Designing a minibinder for an acyl carrier protein

The acyl carrier protein from Bacteroidota presents a surface where acidic side chains sit right beside oily ones. A binder has to cover the oily groups without leaving the charges stranded, cut off from water and lacking a partner.

The target sequence is: MNQTAIIEKINGFLVEEFEVEPGKIVPEANLRETLELDSLDYIDLVVVIESNFGFKVKPEDFVNIATFQNFYDYVAGRVAEKVTS

The 64-residue helical minibinder starts as: MSAAEVRRGYRLFEKFKAMMIEVHRKQGSRAGGAAAKRRIRKEHAREFAQLSDEFMYKKRKANQ

In silico complex, binder last:
Amino acid sequence: MNQTAIIEKINGFLVEEFEVEPGKIVPEANLRETLELDSLDYIDLVVVIESNFGFKVKPEDFVNIATFQNFYDYVAGRVAEKVTS
Amino acid sequence: MSAAEVRRGYRLFEKFKAMMIEVHRKQGSRAGGAAAKRRIRKEHAREFAQLSDEFMYKKRKANQ
């Protein structure tokens, strides 16, 4: 799965499941501030990610995720790691 | 940040993740899921606040 497909899948469930306005989903925007999710909503997102991509999210992984681009890069990296290991 | 606090953060993360997995299994609608999340926030308010402060958002200004 290439990064474009990952981005489309993520943005799709953000819009449909979390009701995020599509125009607000831009690479350099802050993920948490744009989504306005509390920690439970964020864990809900984690569950959705794990279900859609088949890797486990570690709690410390989100410390380094600030922007949507950081988020996409994280998911793409984890998908690539899942294939090799 | 102590090793015990780190372990508590992981435990809270996994606890709420398990709750959300159950919500997805039980609820067939977005409205039902939203109601379940509100209930979880209320019933587990202390742990939820702890998770938010310590783990997910890094809102501790004075301790960076």

Every structure and outcome here is computed, not measured. Each design is compared with the parent sequence, the best so far, and its changes carry forward only if it improves on that parent.

What happens with M20K and K37Y? In the binder's first helix, M20 rests against target L40, I43, D44 and V47; in its second, K37 forms salt bridges with target D41 and D44. Computed binding falls sharply, and no reliable pose emerges. Charge among oily groups and lost salt bridges could both contribute.

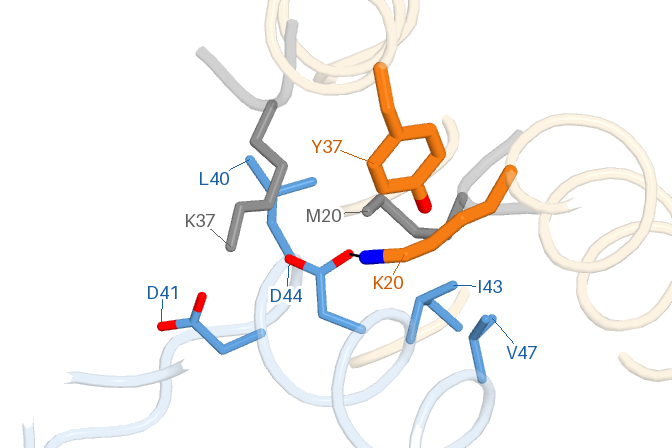
M20K and K37Y near target L40, D41, I43, D44 and V47, with old side chains gray, new ones orange and target residues blue. In every panel, a dashed line is a polar contact in that particular model; some don't hold up in repeat predictions, and the text doesn't count them.

What about M20I, on that same patch, with F55L, where the ring touches target P59? Computed binding holds about level. Isoleucine keeps methionine's partners, suggesting another oily side chain can serve here, while leucine only grazes P59.

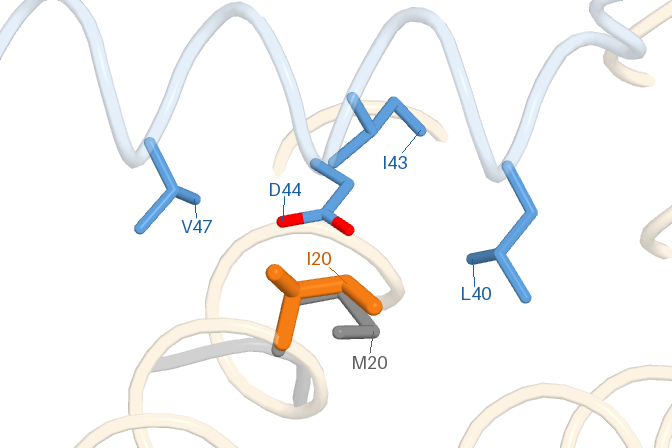
M20I beside target L40, I43, D44 and V47.

How does M20G fare, removing the side chain that meets target L40, I43, D44 and V47? Computed binding drops steeply, leaving the pose uncertain. Glycine probably leaves a cavity and may also loosen the helix.

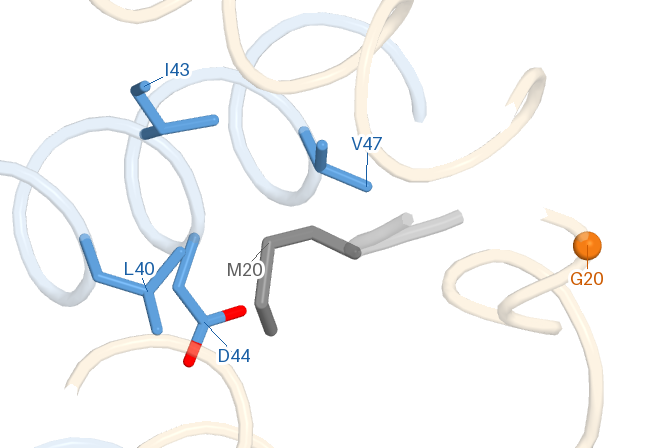
M20G laid onto the parent's pose, with target L40, I43, D44 and V47.

What do Y10V and Y57T do? Binder Y10 touches target P59 and hydrogen-bonds to E60, while binder Y57 lies against target R32, D38 and S39. There is little change in computed binding. Valine still reaches P59 and threonine has no lasting contact, so both rings seem dispensable in this parent.

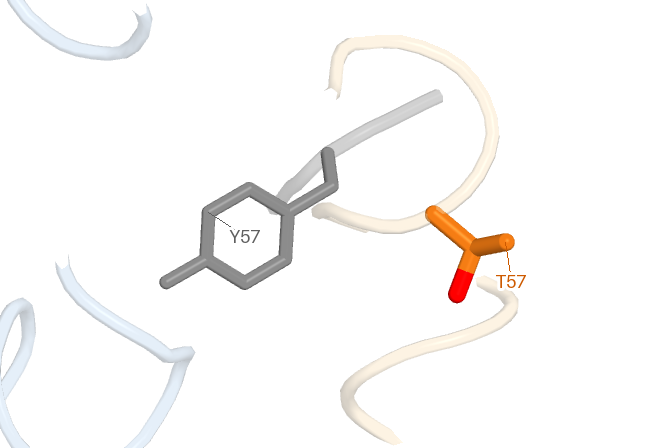
Y57T, with the old binder laid onto the new pose and no target residue close enough to draw.

How about R41N with S52T? Binder R41 forms salt bridges with target D38 and D41, and binder S52 hydrogen-bonds to target S39. Computed binding goes down. Asparagine offers D38 a hydrogen bond but no charge, and threonine hardly reaches S39; either loss could be responsible.

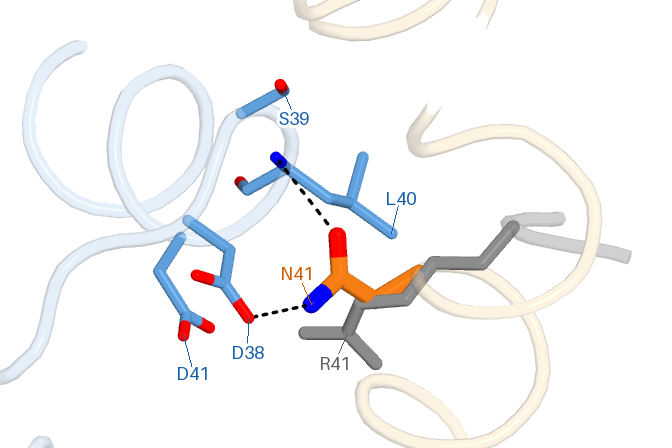
R41N near target D38, S39, L40 and D41.

Does E54F matter, at a second-helix position with no stable target contact? Computed binding rises sharply, making this the parent sequence. The new ring settles on target P59, binder F55 shifts toward target S39 and I43, and binder K58 meets target E60. Covering proline while removing a negative charge near an acidic surface likely explains the gain.

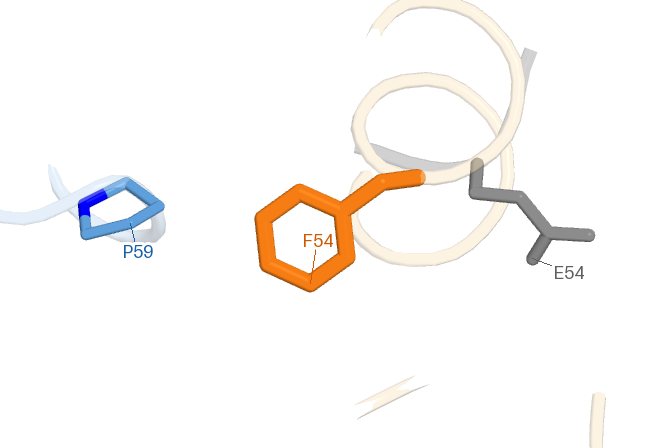
E54F beside target P59.

What follows from M20K with F55W? Binder M20 occupies the patch around target I43, and binder F55 now touches target S39, Y42 and I43. The result is a large fall in computed binding. Lysine pairs with target D44 but gives up L40 and V47, while tryptophan retains only Y42. A salt bridge apparently cannot repay the lost packing.

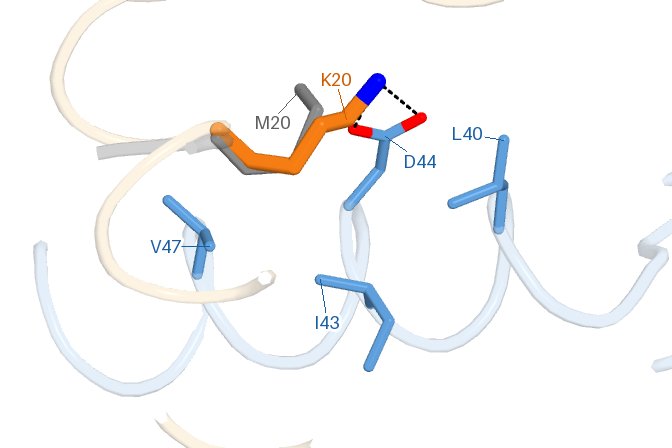
M20K among target L40, I43, D44 and V47.

And K17A with F54W? Binder K17 lies along target I43, V46 and V47 and pairs with E50; binder F54 covers target P59. Computed binding goes far down. Alanine loses the salt bridge and most of the packing, a plausible cause, though tryptophan, still on P59, may share the blame.

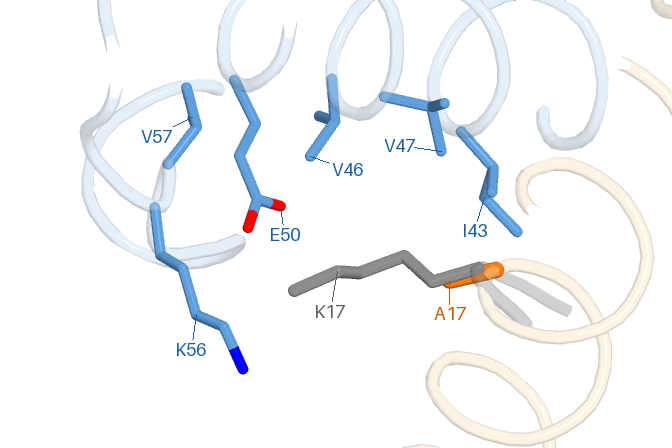
K17A near target I43, V46, V47 and E50.

Where do D53N and F55L lead? Binder D53 has no regular partner, whereas F55 contacts target S39, Y42 and I43. Computed binding stays about the same. Asparagine remains off the interface and leucine keeps S39 and Y42, so a ring again seems optional at binder position 55.

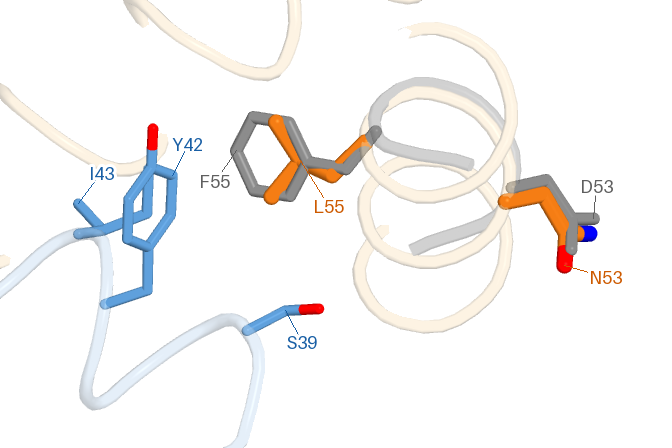
F55L and D53N, with target S39, Y42 and I43.

What if I21M accompanies S52A? Binder I21 touches target V47, and binder S52 hydrogen-bonds to target S39. Computed binding declines. Methionine still meets V47 but alanine cannot make that hydrogen bond, so the missing hydroxyl is the likelier cause.

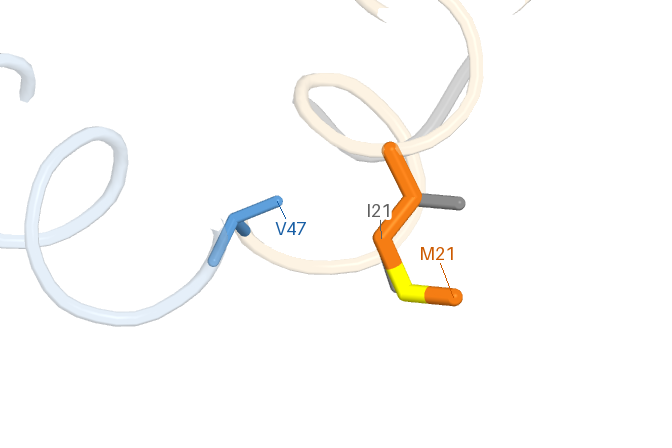
I21M beside target V47.

What does L51N do, where the binder's leucine sits against target S39 and I43? It lowers computed binding. Asparagine makes no persistent contact, probably because a polar amide is a poor match for the oily I43.

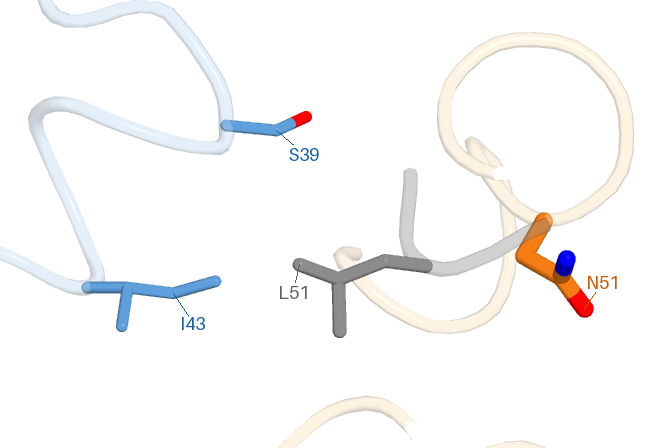
L51N near target S39 and I43.

How do Y10F and I40L compare with the parent sequence? Binder Y10 contacts target P59 and E60, and binder I40 meets target L40. Computed binding goes down. Phenylalanine loses the hydrogen bond to E60, and the new leucine only brushes target L40. Since the Y10V design tolerated losing that bond, poorer packing may matter more.

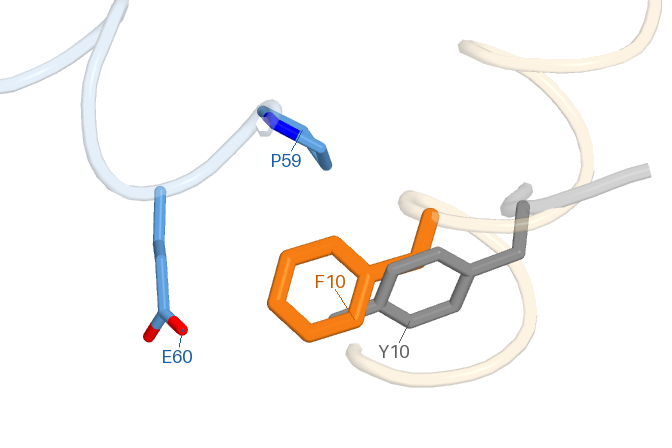
Y10F beside target P59 and E60.

What comes of I40W with K59F? Binder I40 touches target L40, while binder K59 sits near another positive charge, target R32. Computed binding goes up, and both changes enter the parent sequence. Tryptophan stays on L40, and phenylalanine nestles against target R32, Y42 and V63. Trading repulsion for packing plausibly helps, though the two changes are not separated.

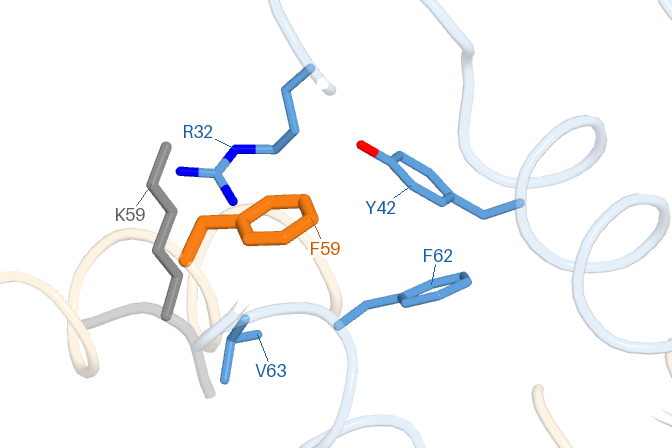
K59F near target R32, Y42, F62 and V63.

What about S52G with F59K? Binder S52 bonds to target S39, and binder F59 covers target R32, Y42 and V63. Computed binding decreases. Glycine scarcely touches S39 and lysine again faces R32, so both changes may carry a cost.

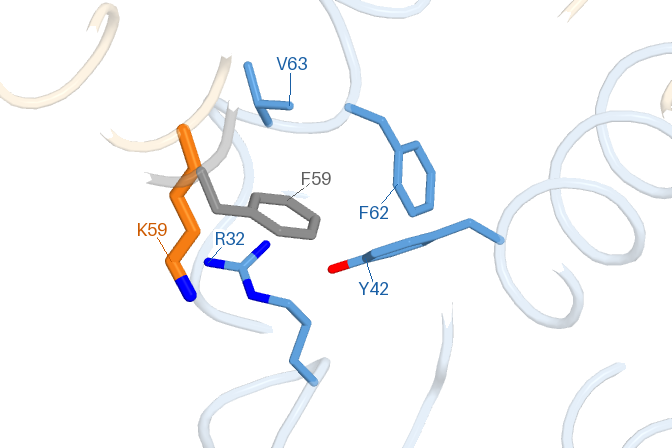
F59K near target R32, Y42, F62 and V63.

How do Y10D and K17F play out? Binder Y10 meets target P59 and E60, while binder K17 touches target V46 and pairs with E50. Computed binding plunges, with no dependable pose. Placing an acid near E60 and removing E50's partner could both be unfavorable.

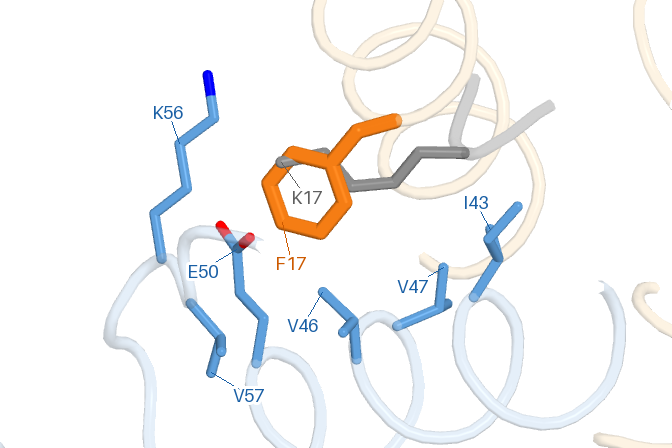
K17F with target I43, V46, V47 and E50.

What happens with G33R and W40I? Binder G33 only skims target D44, and binder W40 rests on target L40. Computed binding rises, giving a new parent sequence. Arginine forms a salt bridge with target E17, isoleucine keeps L40, and binder M20 regains target L40 and I43. The added charge pair, the restored packing or both may account for it.

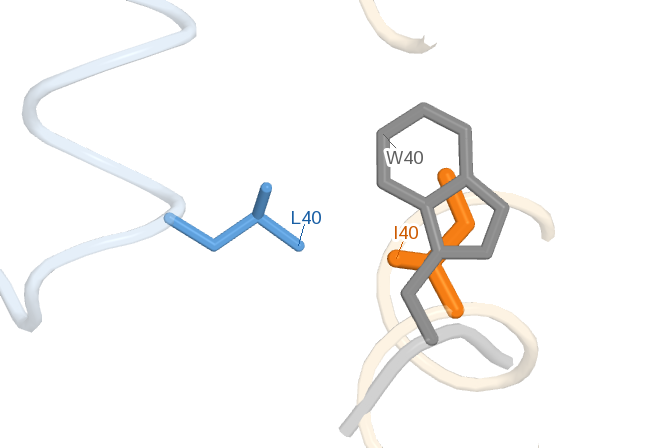
W40I beside target L40.

And R33Y with F54W? Binder R33 pairs with target E17, and binder F54 lies on target P59. Computed binding drops a long way. Tyrosine hydrogen-bonds to target D44 instead, while tryptophan remains on P59. The lost salt bridge may hurt, but so may the larger ring, which also appears in the K17A design.

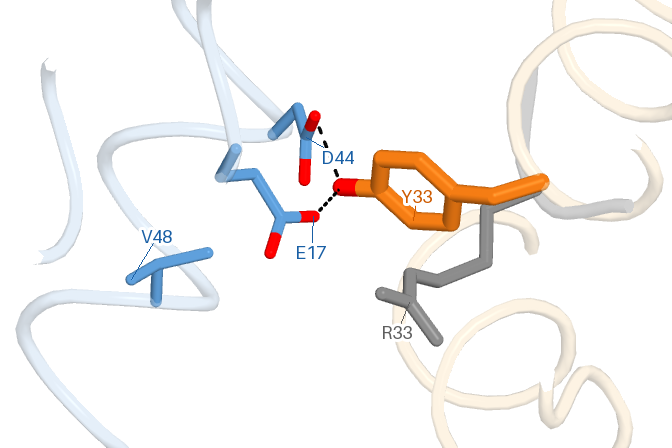
R33Y near target E17, D44 and V48.

The best design carries G33R, E54F and K59F, with a confidently modelled interface and computed binding far above the start. Its sequence is: MSAAEVRRGYRLFEKFKAMMIEVHRKQGSRAGRAAAKRRIRKEHAREFAQLSDFFMYKFRKANQ

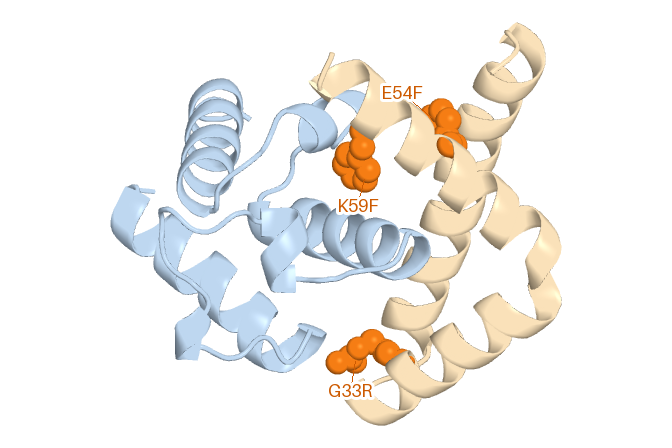
The final complex, with the target pale blue, the binder pale orange and side chains that differ from the start as orange spheres.

The predictions favor an oily center bordered by positive charge. Binder M20 and L51, alongside F13, F16, F48 and F55, cover the target's surface around L40 and I43; isoleucine at 20 and leucine at 55 appear tolerable. Phenylalanine at binder position 54, over target P59, is the clearest gain, and another at 59 seems to suit target R32, Y42 and V63.

Around that center, the favored design pairs binder K17 with target E50, R30 with E19, R33 with E17, and K37 and R41 with D38, D41 and D44 between them. It also keeps binder S52 bonded to target S39. Support for these polar contacts comes from modelled structures and paired changes, so their individual worth is less certain. The predictions argue against glycine or lysine at binder position 20 and asparagine at 51, and more tentatively against tryptophan at 54, replacing S52, or removing the positive charges that face the target's acids.